# Mutating a minibinder against RimM

The starting design was a 76-residue minibinder that lay against its target, the gammaproteobacterial ribosome maturation factor RimM, with its first helix and the long loop after it.

Target: MTNNESVVLGRITAVHGIKGWVTIRSFTAQPTDIFAYDLFIKNNKKNIKIIIEEFKVLTKKIIAKIKSVNHIEQAMPFVGEDLLTDKQNLSKDSDSEYFWYELISCEVYNKENKKLGVVKFLERIGDNDVMIISSDNEKQDVLIPFIKTYIVDVNLDQKLIKVDWDENF

Starting binder: MPASPRYRRALRDLILALRQELANGVDEDLDDDYFAFDEPEYRARGRQLRAAIRRGDAREAMRALEEFLEAIERAQ

Predicted complex (target, then binder):
């Protein structure tokens, strides 16, 4: 019986080299925060615990070493797997941070209450976390940095984000 | 030593993914353990490929990648 109160914090996206390292795409606000959590993957209704022994931040990616995964062929089956934690492990005492998973699926409105779209995911670009916003009316996603300059209000209960953004920038 | 089918497939996929990144102009530095092969031929080819990537020599890197893929196919 699986526990359905889990949260996706990241994804194993590729192998890195031949010694069993993997590339991690993190969904936490600070990308390396993912490694502070108790992580698991779901496999056929079972949770498989993932222990990260070491990680490195490279120029354009984060790589991690999973315990007992020492060769490329052992790492390959993990590619594509979501890294989850129990929802209860998420801290509620940080009053200044939003987890990326909280922002995903929020509707985004400008100051004039025009809907710009829905947050599809976030990505770290340079020094900024950037919301990737998908709209039914546009084929191009709208990219808005998640910083005080542009973010007017975040209402997680209503899943609404209000921005000061001119879509003609 | 000839690798298991799983190992050979994984290695082929790694080299193909790296080829795609280089074709897209990604200039990522590979760490020392990336190609730390036990097999002497693969070790030599990995060293050659990493050196070409570090120099930014795109033609030599692509050539080394293709030769590596051929060596993997021959190792059956």
């Amino acid at each position: 019986m699986t526990n359905n109160e889990s949260v996706v914090l990241g994804r194993i996206t590729a192998v890195h080299g031949i010694k069993g390292w993997v590339t991690i795409r993190s969904f936490t606000a600070q990308p390396t925060d993912i490694f502070a959590y108790d992580l698991f993957i779901k496999n056929n209704k079972k949770n498989i615990k993932i222990i990260i022994e070491e990680f490195k931040v490279l120029t354009k990616k984060i790589i991690a070493k999973i315990k007992s995964v020492n060769h490329i062929e052992q790492a390959m089956p993990f590619v594509g797997e979501d890294l989850l934690t129990d929802k209860q492990n998420l801290s509620k005492d940080s009053d200044s941070e939003y987890f990326w998973y909280e922002l995903i699926s929020c509707e985004v409105y400008n100051k004039e209450n025009k809907k710009l779209g829905v947050v599809k995911f976030l990505e770290r670009i340079g020094d900024n976390d950037v919301m990737i916003i998908s709209s039914d009316n546009e084929k191009q996603d709208v990219l808005i940095p998640f910083i005080k300059t542009y973010i007017v209000d975040v209402n997680l209960d209503q899943k609404l984000i209000k921005v000061d953004w001119d879509e003609n920038f | 030593m000839p690798a298991s089918p799983r190992y050979r497939r994984a290695l082929r996929d790694l080299i193909l993914a790296l080829r795609q990144e280089l074709a897209n102009g990604v200039d990522e530095d590979l760490d020392d353990d990336y190609f730390a092969f036990d097999e002497p031929e693969y070790r030599a080819r990995g060293r050659q490929l990493r050196a070409a990537i570090r120099r930014g020599d795109a033609r030599e890197a692509m050539r080394a990648l293709e030769e590596f893929l051929e060596a993997i196919e021959r190792a059956q």

From that helix, Arg6, Tyr7, Ala10 and Leu14 covered a helical patch of the target (Ile72, Glu73, Met76), with Leu14 also reaching Gly17. From the loop, Tyr34, Ala36 and Phe37 followed the target's His16–Lys19 stretch, and Asp31 paired with its Lys56. All structures and effects described here were computed, not measured.

## Trial 1: Y7I/D31L

Binder Tyr7 rested on target Ile72 and Glu73, and Asp31 formed the Lys56 salt bridge. Following Y7I/D31L, predicted binding was greatly reduced, and no reliable pose emerged. Losing the ring, the charge or both could have been responsible.

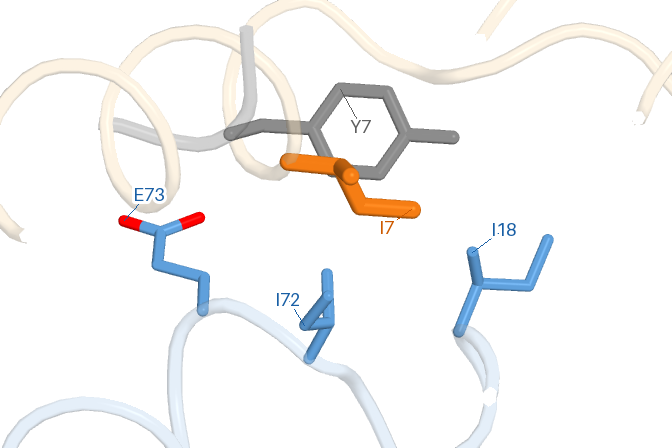
Y7I near Ile18, Ile72 and Glu73, with the old side chain gray, the new one orange and target residues blue. Only one of the repeated predictions is pictured each time, with dashes for its possible hydrogen bonds; the text goes by what most predictions agree on, which may be fewer bonds.

## Trial 2: R6E/L49I

Binder Arg6 lay against target Glu73, while Leu49, in helix 2, made no lasting contact. The computed verdict was beneficial, and this became the working design. Glu6 still lay against Glu73, and Asp31 gained a hydrogen bond to target His16. That bond may have helped, but placing one acid beside another offered no obvious advantage.

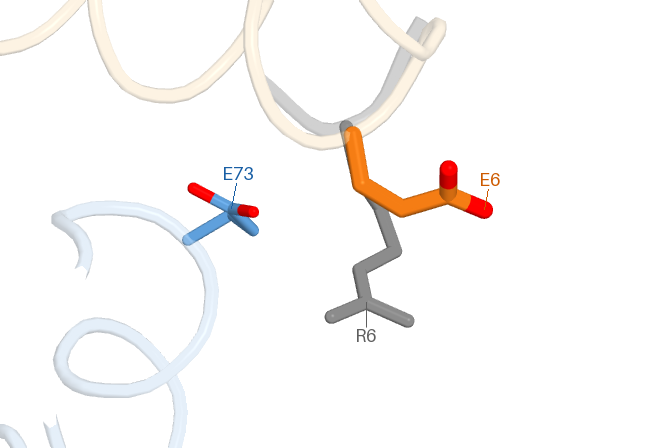
R6E beside target Glu73.

## Trial 3: M1G/F68M

Neither the binder's terminal Met1 nor Phe68, in helix 3, held onto the target. Against the working design, predicted binding was judged better, and both mutations were kept. The new residues made no steady contact either, and Ala36 stopped packing on target Lys19, so the contacts left the gain unexplained.

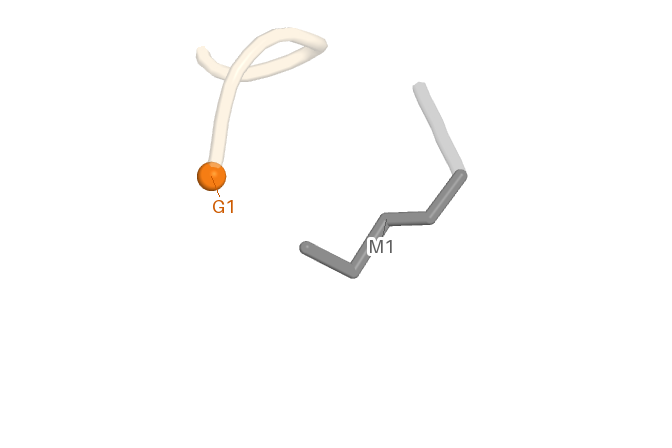
M1G, with the old binder overlaid on the new pose and no target residue nearby.

## Trial 4: D31N/F37R

Binder Asp31 engaged target His16 and Lys56, and Phe37 leaned on Ile18. These mutations severely compromised the modelled affinity, leaving no dependable pose. Asparagine lacks the charge for a salt bridge and arginine is a poor partner for isoleucine, so either was suspect.

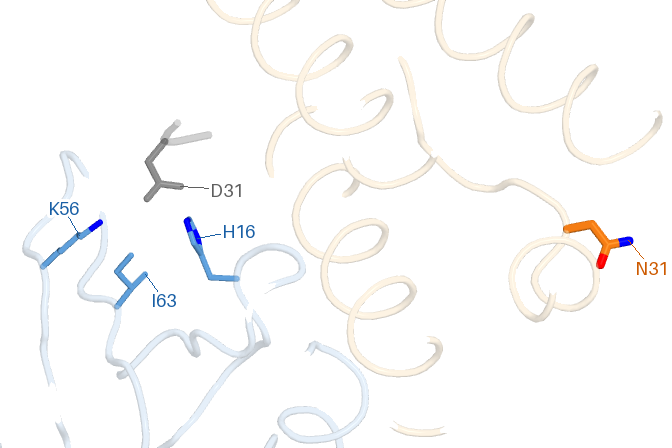
D31N overlaid on the earlier pose, near target His16, Lys56 and Ile63.

## Trial 5: A10M/A36M

Binder Ala10 sat on target Ile72 and Glu73, and the Ala36 backbone hydrogen-bonded to Lys19. Following A10M/A36M, predicted binding fell sharply. Met10 added Met76 to its contacts and Ser4 bonded to Glu73, but Glu6 left Glu73, and Met36 packed on Lys19 without the backbone bond. The extra bulk may have shifted a close fit.

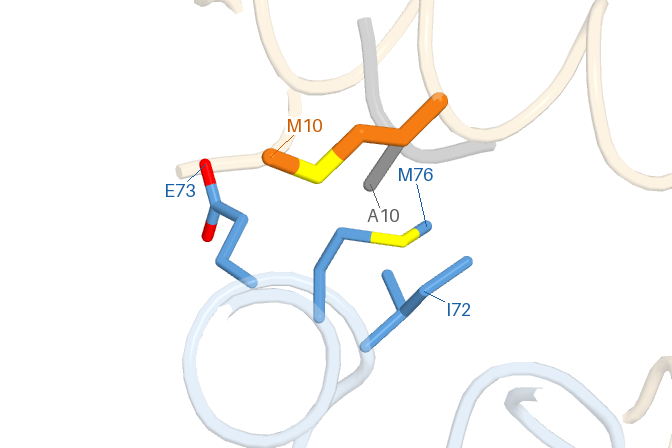
A10M against target Ile72, Glu73 and Met76.

## Trial 6: Y7A/D29Y

Binder Tyr7 covered target Ile72 and Glu73, while loop residue Asp29 touched Leu58 and hydrogen-bonded to the Thr59 backbone. The prediction was strongly detrimental, with no credible pose. Alanine probably left too little packing surface, and tyrosine may have been unable to replace a compact carboxylate.

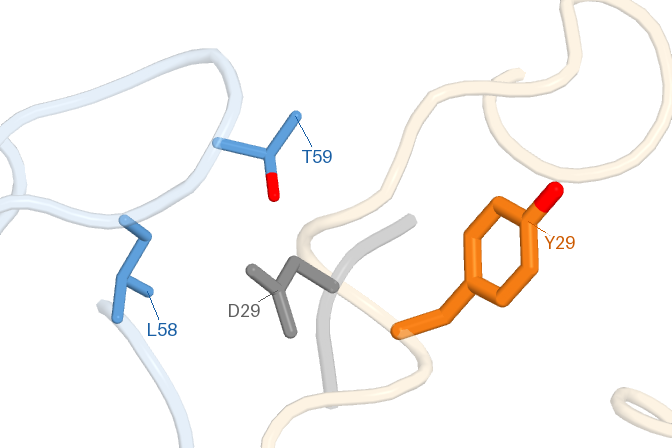
D29Y overlaid on the earlier pose, beside target Leu58 and Thr59.

## Trial 7: E28Y/A36R

In the binder loop, Glu28 formed a salt bridge with target Lys61, and Ala36 bonded to Lys19 through its backbone. Predicted binding was judged worse than the working design's. Arg36 kept the backbone bond, but Tyr28 found no stable partner. The lost ion pair, or a new positive charge near Lys19, could explain the drop.

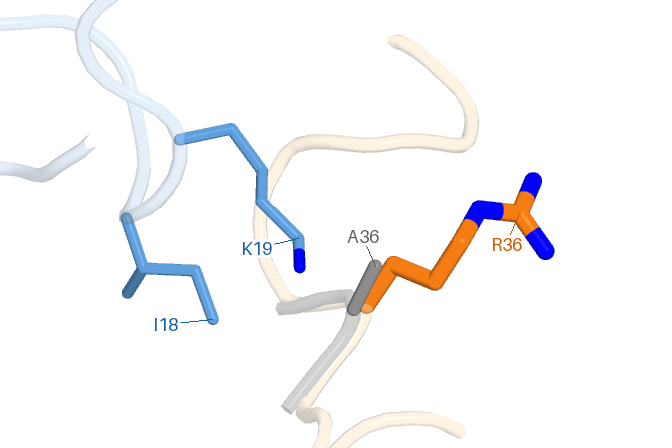
A36R beside target Ile18 and Lys19.

## Trial 8: R50V/A51E

Arg50 and Ala51, in binder helix 2, had no persistent target contact. The pair improved the computed affinity and joined the working design. Neither new residue engaged the target, but Asp29 gained packing on target Thr59 and Lys60 and a hydrogen bond to the Lys60 backbone, while Ala36 lost its bond to Lys19. The effect was presumably indirect, perhaps through the seating of the loop.

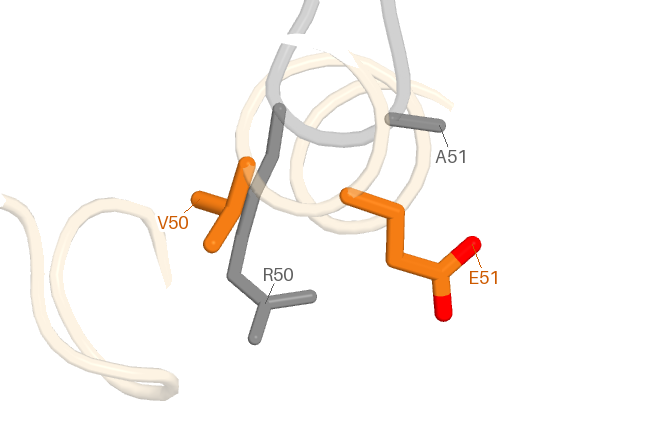
R50V and A51E, with no target residue close enough to draw.

## Trial 9: A10G/D29N

Binder Ala10 contacted target Ile72 and Glu73. Asp29 nestled against Leu58 through Lys61, bonding to the backbones of Thr59 and Lys60. Following A10G/D29N, predicted binding was much reduced. Gly10 only grazed Ile72 and Met76, Glu6 left Glu73, and Asn29 held just a hydrogen bond to Thr59. Ala36 regained its Lys19 bond, but both mutated sites appeared to have loosened.

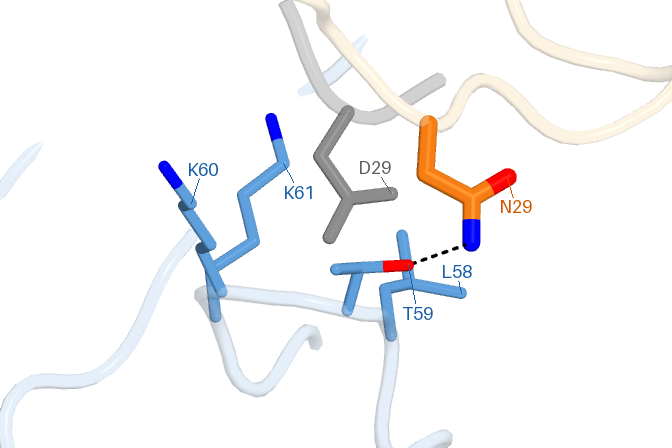
D29N beside target Leu58, Thr59, Lys60 and Lys61.

## Trial 10: F35I/F37I

Both binder phenylalanines pressed on target Ile18. The computed verdict was heavily detrimental, and the pose became uncertain. Since isoleucine is also hydrophobic, the size or flat shape of at least one ring probably mattered.

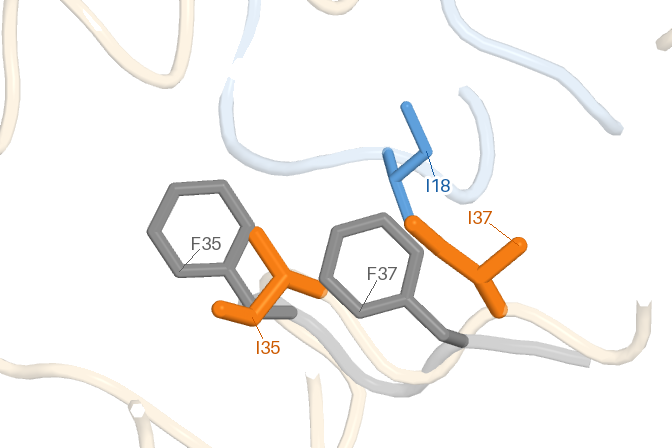
F35I and F37I around target Ile18.

## Trial 11: E6A/D29N

Binder Glu6 touched target Glu73, and Asp29 gripped the Leu58–Lys61 loop. Predicted binding was judged far worse. Ala6 still touched Glu73, although Gly1 lost a backbone bond to it; Ala10 reached Met76, and Ala36 bonded to Lys19. Asn29 stayed on Leu58 and Thr59 but again lost both bonds to the target backbone, suggesting that an amide could not replace the carboxylate.

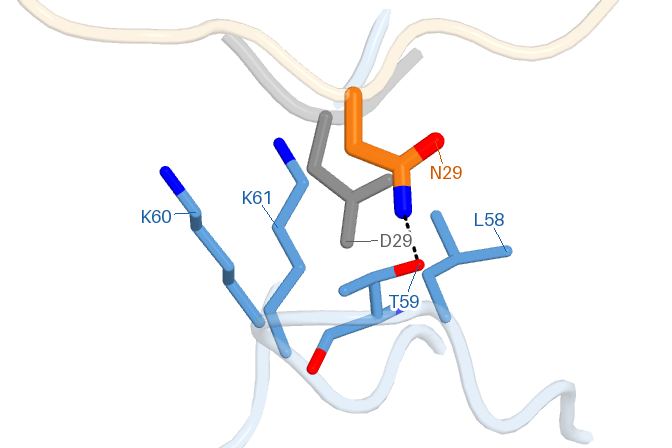
D29N facing the target's Leu58–Lys61 loop.

## Trial 12: Y7L/Y34F

Binder Tyr7 spanned target Ile72 and Glu73. Tyr34 lay over His16 and Gly17, bonding backbone to backbone with Ile18. The modelled affinity was badly compromised. Phe34 kept all those contacts, whereas Leu7 lost Ile72. Gly1 and Glu6 left Glu73 and Asp29 left Lys61, although Leu11 reached Ile18 and Ala36 bonded to Lys19. This pointed toward position 7, without clearing Y34F.

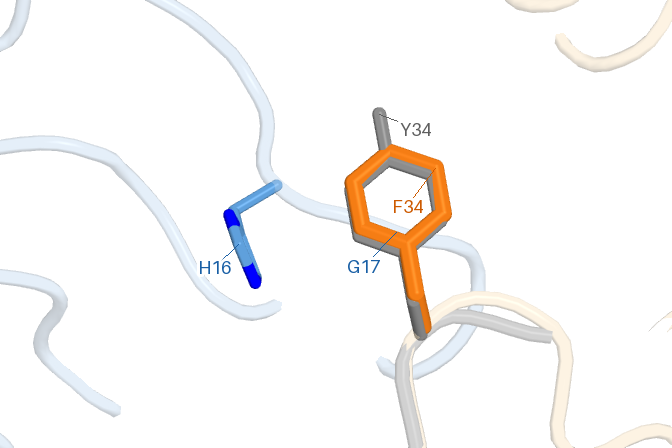
Y34F over target His16 and Gly17.

## Trial 13: D29E/F35Y

Binder Asp29 held the backbone of target Thr59 and Lys60, and Phe35 met Ile18. Following D29E/F35Y, predicted binding was greatly reduced, with no trustworthy pose. Both changes were conservative, so either the longer acid or the added hydroxyl might have upset a tight fit.

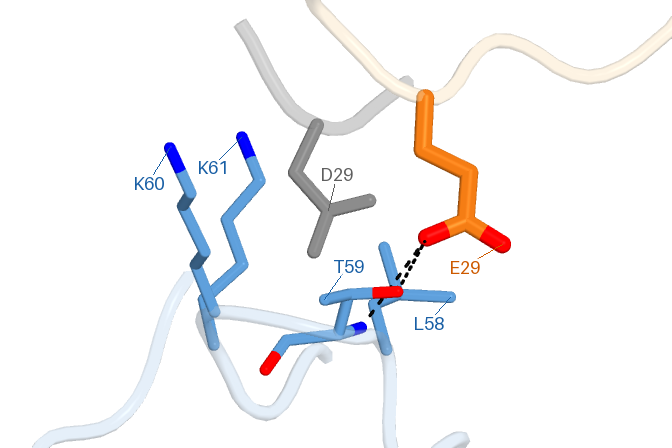
D29E near target Leu58, Thr59, Lys60 and Lys61.

## Trial 14: L14K/D29E

Binder Leu14 touched target Gly17 and Ile72, and Asp29 sat against Leu58 through Lys61. The computed verdict was essentially neutral, and the working design stayed unchanged. Lys14 kept Ile72 and bonded to the target's Val15 backbone, Glu29 preserved both bonds to the Thr59 and Lys60 backbones, and Pro2 reached His71. Glutamate therefore seemed acceptable, which implicated F35Y in the previous trial, unless Lys14 was compensating here.

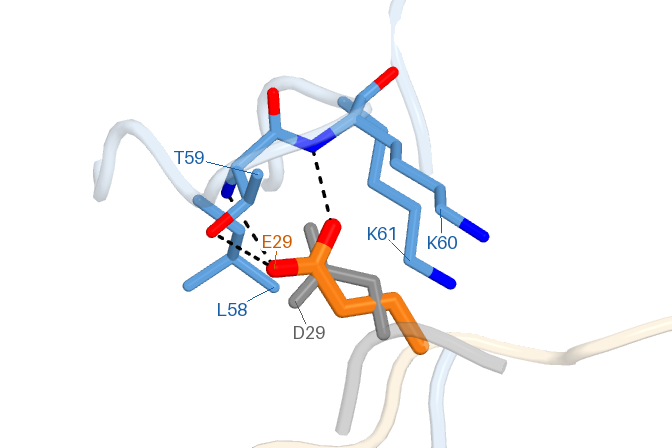
D29E alongside the target's Leu58–Lys61 loop.

## Trial 15: Y34I/F37L

Binder Tyr34 covered target His16 and Gly17, and Phe37 contacted Ile18. Predicted binding was judged much worse, and the complex could not be placed reliably. Branched aliphatic side chains may have lacked the broad face needed at one or both sites.

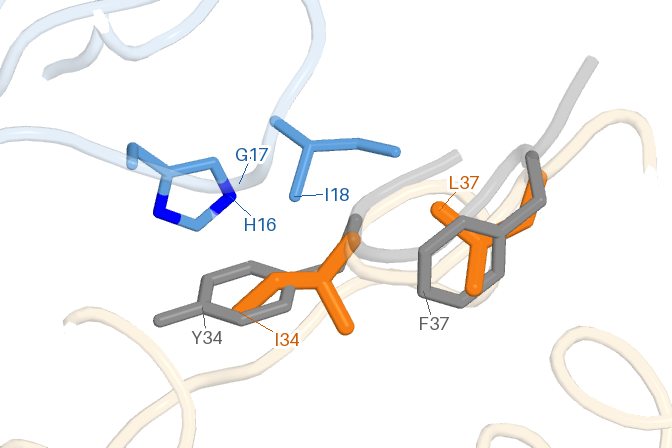
Y34I and F37L near target His16, Gly17 and Ile18.

## Trial 16: E6I/F35H

Binder Glu6 adjoined target Glu73, and Phe35 rested on Ile18. The modelled affinity was severely compromised, with no convincing pose. Histidine's smaller, polar ring probably suited Ile18 poorly, though E6I may have contributed.

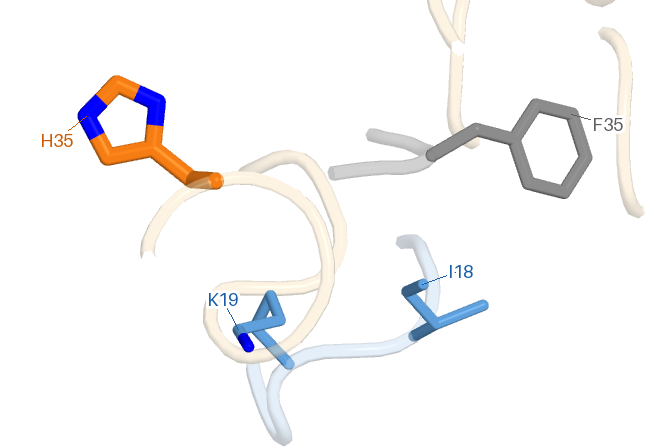
F35H overlaid on the earlier pose, near target Ile18 and Lys19.

## Trial 17: F37E/A58E

Binder Phe37 packed against target Ile18, while Ala58, in helix 3, had no steady contact. Following F37E/A58E, predicted binding dropped steeply. Glu37 still touched Ile18 and Glu58 stayed unengaged, but binder Asp38 lost its salt bridge with Lys19. A charge against the hydrophobic Ile18 was the likelier cause.

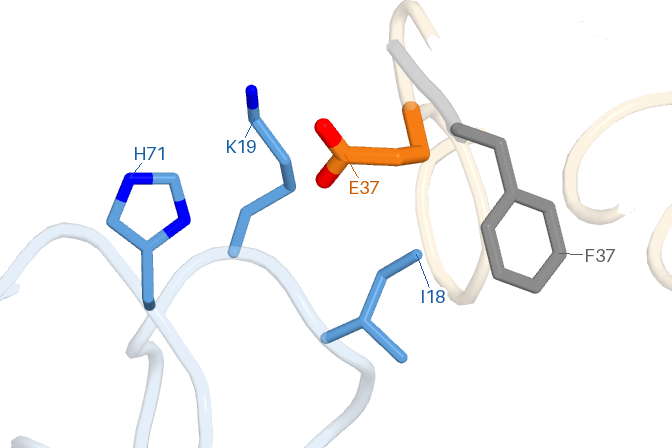
F37E near target Ile18, Lys19 and His71.

## The final design

The best design came from trial 8 and carried M1G/R6E/L49I/R50V/A51E/F68M. It had a confidently modelled interface and was predicted to bind far better than the start, although most of its mutations lay outside the interface.

Final binder: GPASPEYRRALRDLILALRQELANGVDEDLDDDYFAFDEPEYRARGRQIVEAIRRGDAREAMRALEEMLEAIERAQ

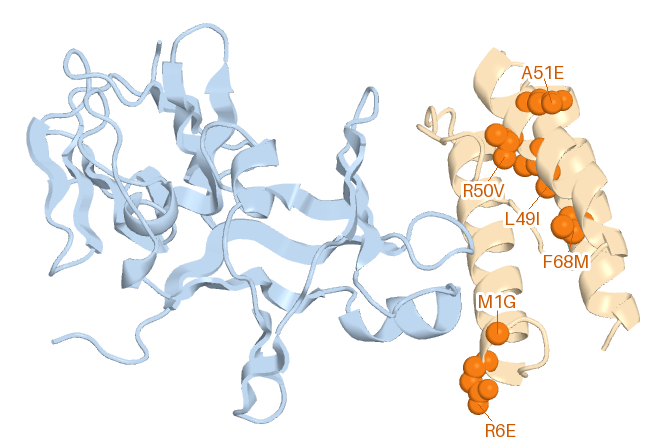
The final complex, with the target pale blue, the binder pale orange and side chains that differ from the start as orange spheres.

## What RimM wants from a binder

Because mutations came in pairs, preferences at single positions remain inferences. Over the target's Ile72 and Glu73, the predictions favor tyrosine at binder position 7 and alanine at 10, with leucine or possibly lysine at 14. Along His16 to Ile18, they favor an aromatic residue at 34 and phenylalanines at 35 and 37.

Around the target's lysines, they favor acids: Asp27 for Lys60, Asp31 for Lys56 and His16, Asp38 for Lys19, and above all a carboxylate at 29 to accept hydrogen bonds from the Thr59 and Lys60 backbones. They argue against removing the charge at 29 or 31, shrinking Tyr7, resizing Ala10, or replacing the phenylalanines on Ile18, even with other hydrophobic residues.